The target is DNA-directed RNA polymerase subunit omega, from the Terrabacteria group.

Target sequence: MLNPSVNDLVEIVGSKYTLIVLAAKRAREINLGAIPTVDMPNSNKAVSIATQEIYEGKITYTRIKE

Starting antibody Fv, with the heavy and light chains each numbered sequentially: VH: QVQLVQSGAEVKKPGSSVKVSCKASGGTFDNLAVSWVRQAPGQGLEWMGWIFPGIGIQNYAQKFQGRVIITADESSNTAYMELNSLKSEDTAVYYCAKEDFDDSDDEIDEDGGPFDIWGQGTMVTVSS VL: DIVLTQTPLSLPVSLGDQASISCRSSQSIVDSNGNTLLHWYLQKPGQSPKLLIYKVSNRFSGVPDRFSGSGSGTDFTLKISRVEAEDLGVYFCSQSDDYGYVTFGAGTKLELK

Co-folded model of the target and the binder:
């Protein structure tokens, strides 16, 4: 089970600011009952699951200014 | 309106550790990133790392990787910086500083902010 | 690592002079979102640094309009149109990247002749 670094996550999403926003939004969804999109969650903590989802490419996001 | 208040000065022996606290008052940690920056006497500023307490992620400058631990306690609005294996070269004033996250418009703001609020500094002296 | 080189390291002035401080980066500091996260701070003796200018040219709240920032690419400048006694101290430029890594210039001491 992989625990990705902040640098690995930033490589995926583009910046630390984007990472913070995406991880916080997804963690809140999981805490409100959303089902994790990873087959083998690395933790029962929503933030850890959210960063795993980002790392594994299981989260889709759209930049608002496309 | 947010203020950062740091713990008091410390005198340490080489080889020991120090843990400096930084408490936010007049607001919460929810949307803050906190950085630690040090300044040796008569020298410039040296960034050590950041933490975003709201989701518990942090990153460190390569120079301090393996020696620094930055943590936060969201329930007490306090960030901590612990520096291990102290040497005389670690004698410095240690500052915490916050980054401002501007999310006032309807779109995700992907900018990093400047350090807009700084703590008062904590002098750490490492001497035998 | 991105190196910021400030010149001069010491800038003696008389009150009322115009002052100009340079900050040059070792490489372009435009982030993945197109922003240039180049900031200026003033540290007065015995005090914490205070923000003056962020993102090259934006004055922080409460900063007098005699302070201005400019530049692009690798070359950045802070100007003070009429130096006042409260402006004396050490000026630092800083940059941050997409990973949140920060580097500072070595500082420029603005001091009386």
């Amino acid at each position: 089970m992989l625990n990705p670094s902040v640098n690995d996550l930033v490589e995926i999403v583009g910046s630390k600011y984007t990472l913070i926003v995406l991880a916080a939004k997804r963690a809140r969804e999981i805490n409100l009952g959303a089902i994790p999109t990873v087959d083998m969650p690395n933790s029962n903590k929503a933030v850890s699951i959210a960063t795993q989802e980002i790392y594994e490419g299981k989260i889709t996001y759209t930049r608002i200014k496309e | 309106q947010v203020q950062l208040v740091q713990s008091g000065a410390e005198v340490k022996k080489p080889g020991s550790s120090v843990k400096v606290s930084c408490k936010a008052s007049g607001g919460t940690f929810d949307n803050l990133a906190v950085s630690w920056v040090r300044q040796a006497p008569g020298q410039g500023l040296e960034w050590m790392g950041w933490i975003f307490p709201g989701i518990g992620i942090q990153n460190y400058a390569q120079k301090f990787q393996g020696r620094v631990i930055i943590t936060a306690d969201e329930s007490s609005n306090t960030a901590y910086m612990e520096l291990n294996s102290l040497k005389s070269e670690d004698t410095a004033v240690y500052y915490c500083a916050k980054e401002d996250f501007d999310d006032s418009d309807d779109e995700i703001d992907e900018d990093g902010g400047p350090f807009d609020i700084w703590g008062q500094g904590t002098m750490v002296t490492v001497s035998s | 690592d991105i190196v910021l080189t400030q010149t001069p390291l010491s800038l003696p002035v008389s009150l009322g002079d115009q002052a100009s401080i340079s900050c040059r980066s070792s490489q372009s500091i435009v982030d993945s979102n197109g922003n240039t996260l180049l900031h200026w701070y003033l540290q007065k003796p015995g005090q914490s640094p205070k923000l003056l200018i962020y993102k090259v040219s934006n004055r922080f709240s409460g900063v007098p309009d005699r302070f201005s920032g400019s530049g692009s690419g690798t070359d950045f400048t802070l100007k003070i149109s009429r130096v006042e006694a409260e402006d004396l101290g050490v000026y630092f430029c800083s940059q941050s990247d997409d990973y949140g890594y920060v580097t500072f210039g070595a500082g420029t001491k603005l001091e009386l002749k």

Nothing here is measured in an experiment: all structures and effects on binding are computational predictions.

Trial 1. What does heavy E99D, in CDR-H3, do to the starting design?

Result: Predicted binding is unchanged. Aspartate is shorter than glutamate but still forms the salt bridge with target K16, which suggests that either acid can serve here. Elsewhere, heavy I57 gains contact with target V6, heavy I55 leaves target A24, and light Y101 loses its hydrogen bond to target N7. The starting design remains the incumbent, the best so far and the basis for the next trial.

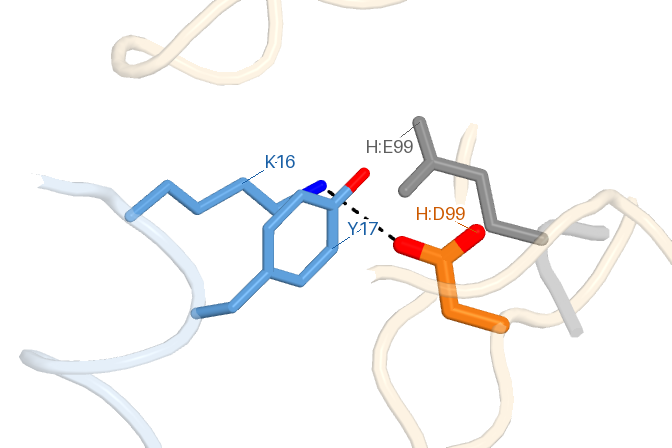
Heavy E99D beside target K16 and Y17, with the old side chain in gray, the new one in orange and target residues in blue. The close-ups each come from a single predicted structure, whose polar contacts are dashed; only those that persist from model to model count as bonds in the text.

Trial 2. How does the design fare with heavy W50I in CDR-H2 and heavy E110S in CDR-H3?

Result: The pair is predicted to be damaging and is dropped. In the incumbent, heavy W50 rests against target V6 and K16, while heavy E110 forms a hydrogen bond with target T18 and a salt bridge with target R63. The variant cannot be placed reliably on the target, so its contacts are unknown. Losing the broad aromatic ring or the charge could each be responsible.

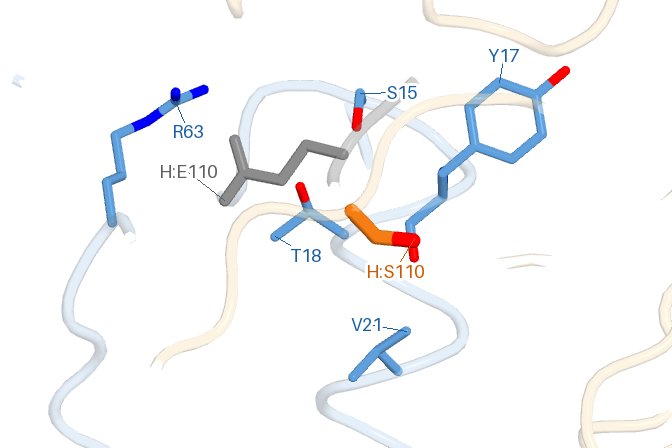
Heavy E110S with target S15, Y17, T18, V21 and R63.

Trial 3. What follows from heavy D109M in CDR-H3 together with light S32K in CDR-L1?

Result: Both are predicted to be tolerated, and the incumbent stays. Heavy D109 only grazes target Y17, whereas the flexible, nonpolar methionine lies against it, and heavy E99 gains a hydrogen bond to the same tyrosine. Light K32 gives up the serine's hydrogen bond to the backbone of target G14. The gains and the loss may cancel, or all may be minor.

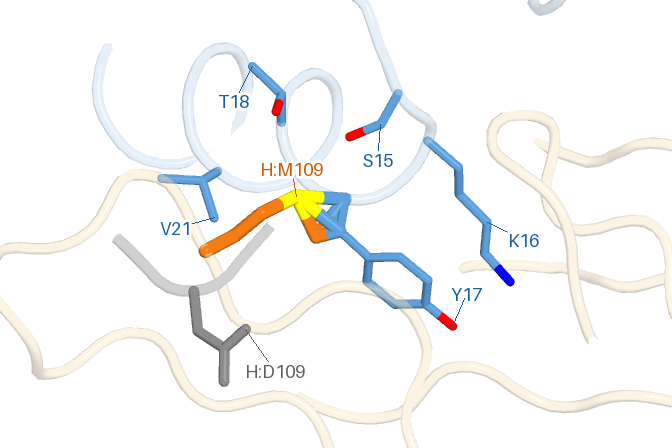
Heavy D109M with target S15, K16, Y17, T18 and V21.

Trial 4. What happens when CDR-H3 takes heavy E99Y and heavy D109Y?

Result: The variant ranks lower and is discarded. No dependable binding arrangement emerges for it. Tyrosine cannot reproduce the salt bridge from heavy E99 to target K16, while heavy D109 has only a faint contact with target Y17 to lose. Since position 109 accepts methionine, the lost acid at 99 is the likelier cause, though either ring could crowd the interface.

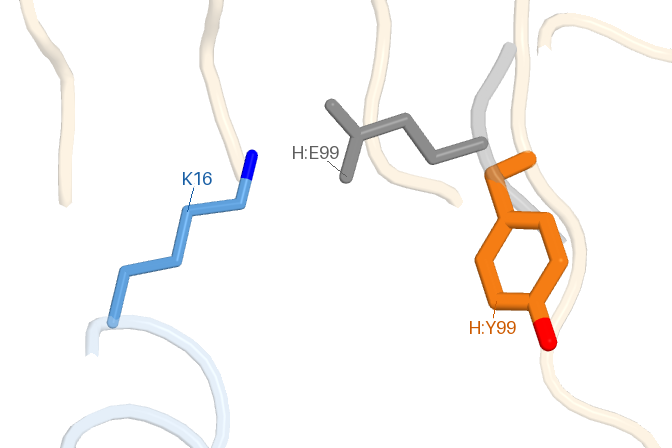
Heavy E99Y near target K16, with the variant laid onto the earlier design's pose.

Trial 5. How does heavy I55F, in CDR-H2, compare with the incumbent?

Result: It ranks about level and is not kept. The isoleucine sits on a nonpolar patch of target I20, A24 and V47, and phenylalanine trades I20 for A23. Neighboring contacts shuffle, with heavy I57 moving from target L19 to V6 and heavy F101 from target Y17 to V21. The patch seems to accommodate a larger hydrophobic group without rewarding it.

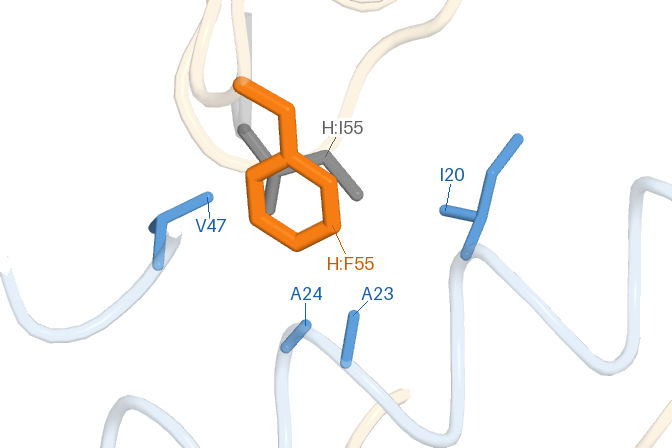
Heavy I55F with target I20, A23, A24 and V47.

Trial 6. What is the effect of heavy I108M in CDR-H3 with light S32G in CDR-L1?

Result: The calculation neither favors nor disfavors the pair, so the incumbent stands. Heavy I108 leans on target V21, which methionine only brushes. Light G32 has no hydroxyl to offer the backbone of target G14, and that hydrogen bond disappears. Neither original contact looks essential, although a new hydrogen bond from heavy E99 to target Y17 may compensate.

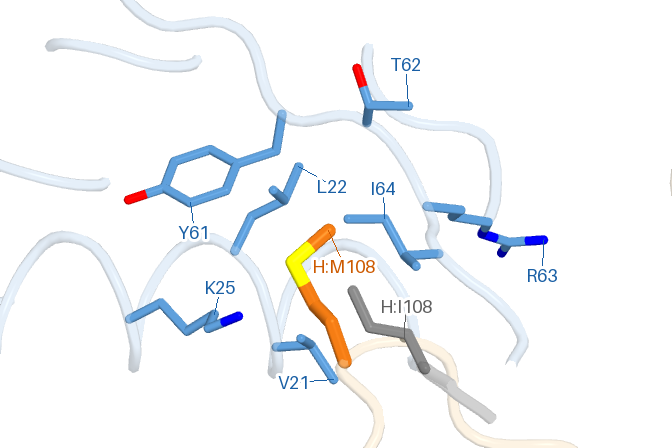
Heavy I108M with target V21, L22, K25 and Y61 through I64.

Trial 7. How do heavy F52Y in CDR-H2 and light D98Y in CDR-L3 affect the design?

Result: Predicted binding is unchanged, and neither is carried forward. Either aromatic ring at heavy 52 meets target I20. Light Y98 retains the aspartate's contact with target S15 and its backbone hydrogen bond to K16, and it also reaches target V10 and G14 and hydrogen bonds to E11. A longer list of contacts does not by itself raise a design's rank.

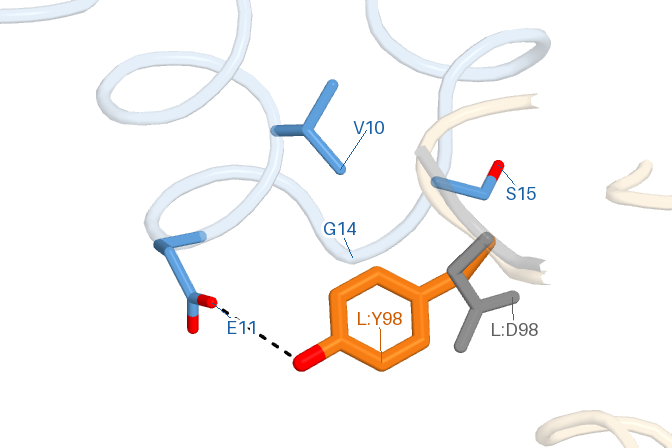
Light D98Y with target V10, E11, G14 and S15.

Trial 8. What comes of light I29L in CDR-L1 and light F60Y in CDR-L2?

Result: These substitutions are predicted to be tolerated, leaving the incumbent in place. Neither position holds a lasting contact with the target before or after. Despite small shifts in heavy chain packing, the outcome fits conservative changes away from the interface.

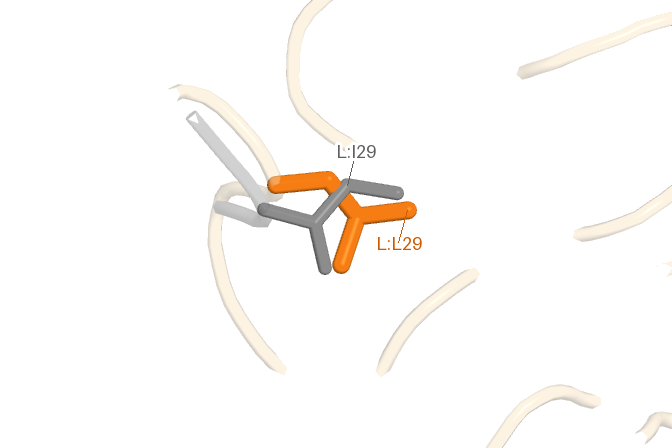
Light I29L, with the old binder laid onto the new pose and no target residue close enough to be drawn.

Trial 9. Where does the design rank with heavy I55L in CDR-H2 and light D98Y in CDR-L3?

Result: It ranks alongside the incumbent, which is retained. Heavy L55 keeps target I20 and V47 and exchanges A24 for A23. Light Y98 again spreads over target V10, G14 and S15, this time without bonding to E11. Its hydrogen bond to target K16 persists, as suits an interaction made through the backbone.

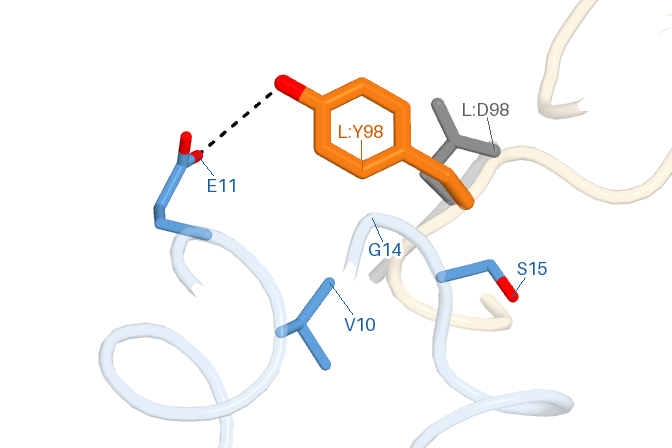
Light D98Y beside target V10, E11, G14 and S15.

Trial 10. What do heavy E110T in CDR-H3 and light Y101V in CDR-L3 do?

Result: Predicted binding stays about the same, and both are set aside. Heavy T110 touches target T18 but loses the glutamate's hydrogen bond to it and the salt bridge with target R63. Light V101 cannot make the tyrosine's hydrogen bond to target N7, and heavy N59 also lets go of target V6 and N7. New contacts from heavy D105 and I108 to target K25 may offset this. The charge at heavy 110 appears dispensable, which points toward heavy W50I as the likelier problem in trial 2.

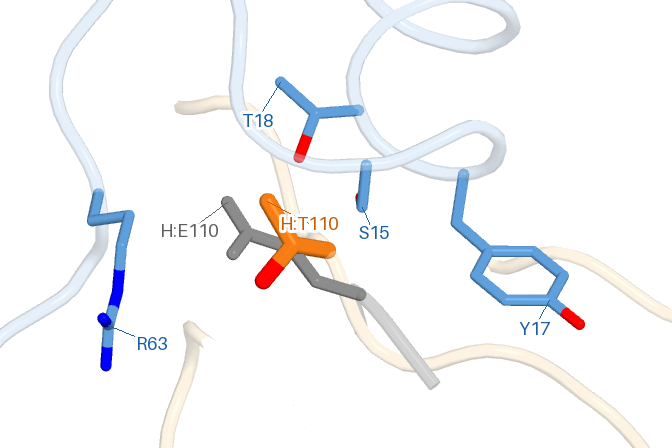
Heavy E110T with target S15, Y17, T18 and R63.

Trial 11. What is the effect of heavy D103Y, in CDR-H3?

Result: Predicted binding is improved, and this variant becomes the incumbent. The aspartate has no stable contact with the target, while tyrosine lies across target I20, V21 and A24. Heavy E99 also gains a hydrogen bond and packing with target Y17, but it has made that bond in variants that rank no higher. The likely benefit is a broad ring covering nonpolar helical surface that a small, charged side chain suits poorly.

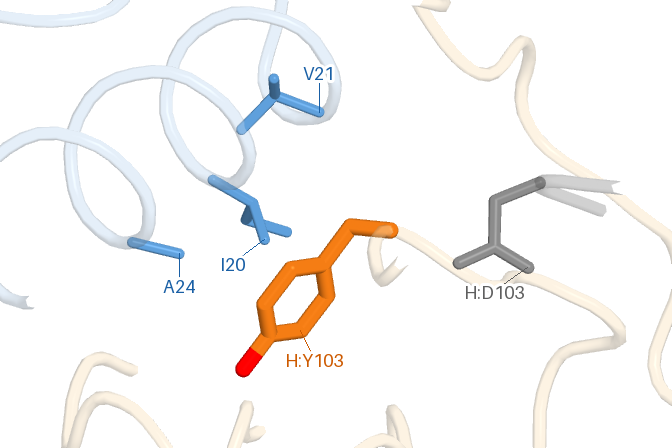
Heavy D103Y with target I20, V21 and A24, the old binder laid onto the new pose.

Trial 12. How does the design respond to heavy Q58L in CDR-H2 and heavy D105E in CDR-H3?

Result: The variant is expected to be a stronger binder, and both substitutions enter the incumbent. Heavy 58 only skims target V6 as either glutamine or leucine. Heavy D105 has no regular partner, but glutamate, one carbon longer, forms a salt bridge with target R28. Meanwhile heavy I55 slips off target I20. The added reach of the acid is a plausible explanation, though neither substitution is tested alone.

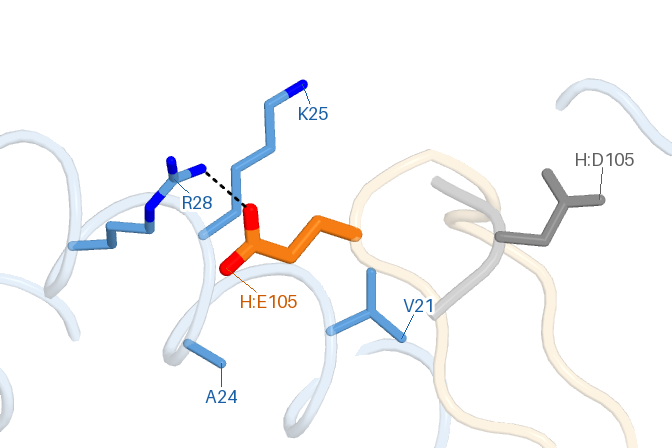
Heavy D105E with target V21, A24, K25 and R28, the old binder laid onto the new pose.

Trial 13. What follows from heavy I55L in CDR-H2 with light D98P in CDR-L3?

Result: The pair is predicted to be tolerated but is not adopted. Heavy L55 swaps target A23 for I20 while holding A24 and V47. Light P98 loses target G14 but keeps S15 and the backbone hydrogen bond to K16. Proline has no amide hydrogen, so its carbonyl presumably makes that bond. Heavy I57 leaves target L19 and light S32 loses its bond to target G14, with no evident penalty.

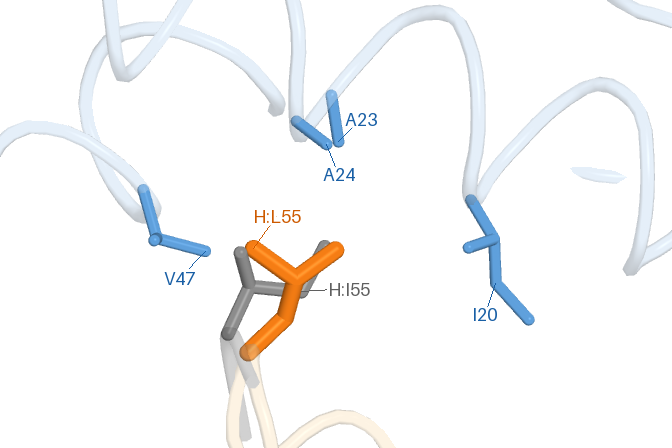
Heavy I55L with target I20, A23, A24 and V47.

Trial 14. How do heavy N59A in CDR-H2 and light D98E in CDR-L3 fare?

Result: The calculation strongly disfavors this variant, and it is rejected. Alanine gives up the asparagine's contact with target V6 and its hydrogen bond to N7. Light E98 keeps target S15 and the backbone bond to K16, while light 98 and S32 both lose target G14, just as with proline. That casts suspicion on heavy N59A. However, heavy N59 loses the same contacts in trial 10 without a drop, so contacts alone do not explain so large an effect.

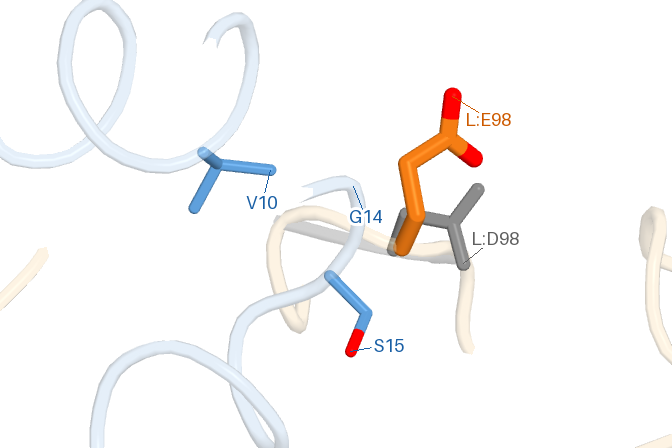
Light D98E with target V10, G14 and S15.

Trial 15. What happens with heavy F52M in CDR-H2 and light Y101V in CDR-L3?

Result: Predicted binding is reduced, so the incumbent is kept. Methionine still meets target I20, and light V101 again lacks the hydrogen bond to target N7. Light Y101V is tolerated in trial 10, as is tyrosine at heavy 52 in trial 7, so a flat ring may fit I20 better than a flexible chain does. The partner substitutions and backgrounds differ, which leaves this uncertain.

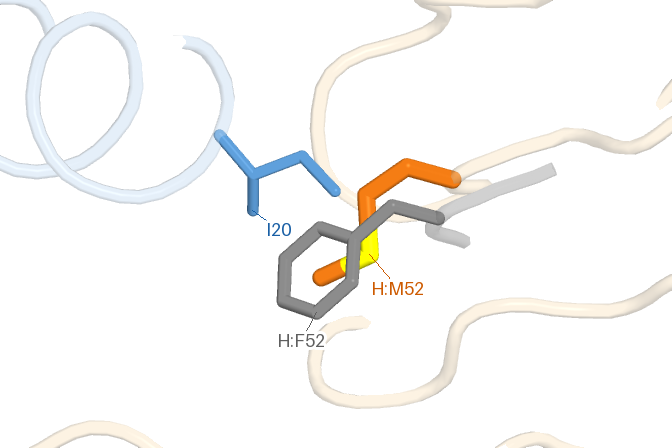
Heavy F52M with target I20.

Trial 16. What does heavy S104N, in CDR-H3, do?

Result: The ranking hardly moves, and serine stays. Serine has no persistent target contact, and asparagine makes only a glancing one with target V21. A small polar side chain probably has little to offer that nonpolar residue.

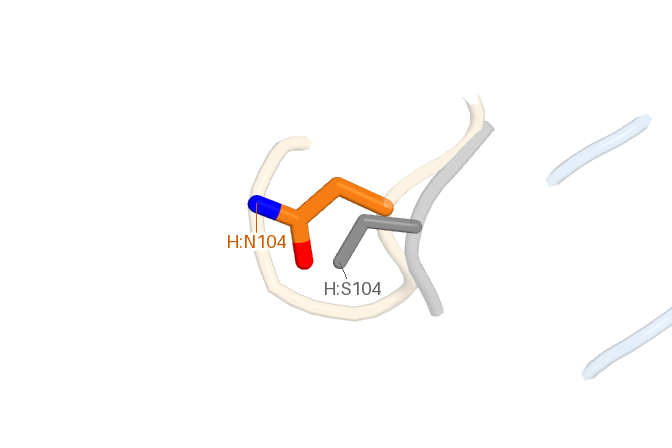
Heavy S104N, with no target residue close enough to be drawn.

Trial 17. How does heavy I55L, in CDR-H2, fare by itself?

Result: Predicted binding is unchanged, and isoleucine is retained. Leucine again takes target I20 in place of A23 and keeps A24 and V47, while heavy I57 loses target L19. This patch appears to accept isoleucine, leucine and phenylalanine about equally.

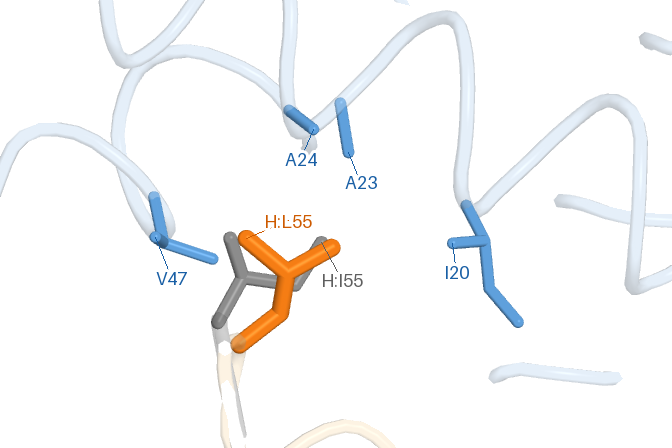
Heavy I55L beside target I20, A23, A24 and V47.

Trial 18. What comes of heavy A33L in CDR-H1 together with heavy E107Y in CDR-H3?

Result: The variant ranks higher and becomes the incumbent. Alanine at heavy 33 makes no sustained contact, whereas leucine reaches target Y17 and I20. Heavy E107 lightly touches target V21 and I64, and its tyrosine replacement has no consistent partner. Leucine filling space beside the hydrophobic helix face is the natural explanation, but removing a charge at heavy 107 may also contribute.

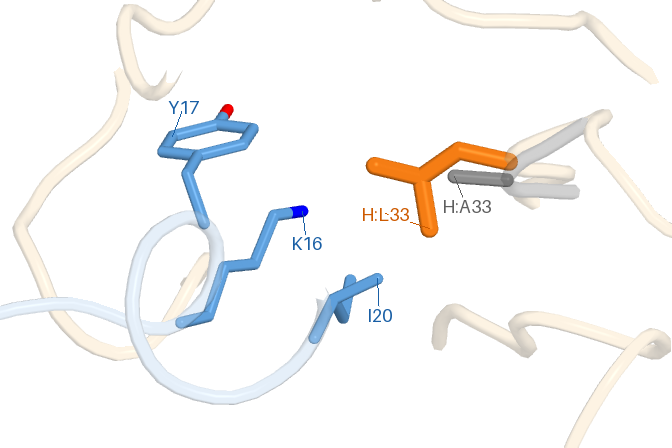
Heavy A33L with target K16, Y17 and I20.

The best design overall carries heavy A33L, Q58L, D103Y, D105E and E107Y, with the light chain unaltered. It ranks far higher than the starting design, and its predicted interface is of moderate confidence.

Final sequence: VH: QVQLVQSGAEVKKPGSSVKVSCKASGGTFDNLLVSWVRQAPGQGLEWMGWIFPGIGILNYAQKFQGRVIITADESSNTAYMELNSLKSEDTAVYYCAKEDFDYSEDYIDEDGGPFDIWGQGTMVTVSS VL: DIVLTQTPLSLPVSLGDQASISCRSSQSIVDSNGNTLLHWYLQKPGQSPKLLIYKVSNRFSGVPDRFSGSGSGTDFTLKISRVEAEDLGVYFCSQSDDYGYVTFGAGTKLELK

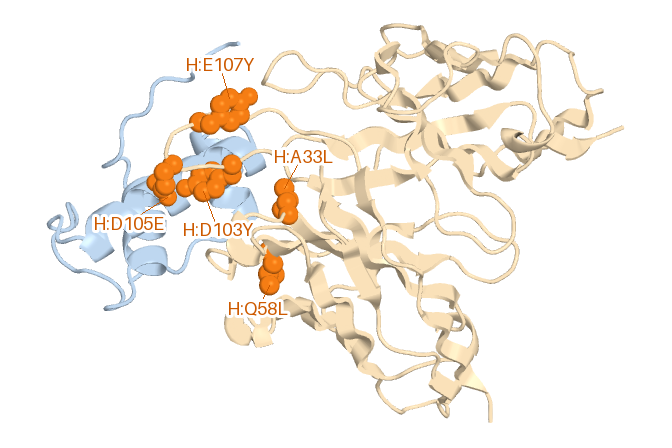
The whole final complex, with the target in pale blue, the binder in pale orange and side chains that differ from the start as orange spheres.

For this target, the predictions favor hydrophobic coverage of the helix face formed by Y17, I20, V21 and A24. Heavy L33, F52, F101 and Y103 supply it, and the ring at heavy 103 is the one gain traced to a single substitution. Heavy 55 extends the coverage toward target V47 with any of the large nonpolar side chains tried, and heavy I57 meets target L19.

Around that face, the predictions favor acids that reach basic residues: glutamate or aspartate at heavy 99 for target K16, and probably glutamate at heavy 105 for target R28. Heavy W50 and N59 cover the region around target V6, N7 and K16. Light Y99 lies against target N7, V10 and E11, though it is never varied. Light 98 bonds to target K16 through its backbone and accepts tyrosine or proline.

The changes to avoid, each inferred from a pair of substitutions, are shrinking heavy W50 or N59, replacing the acid at heavy 99 with tyrosine, and giving up the ring at heavy 52. Substitutions at light 32 and heavy 104, 108, 109 and 110 bring no predicted gain in the variants tried.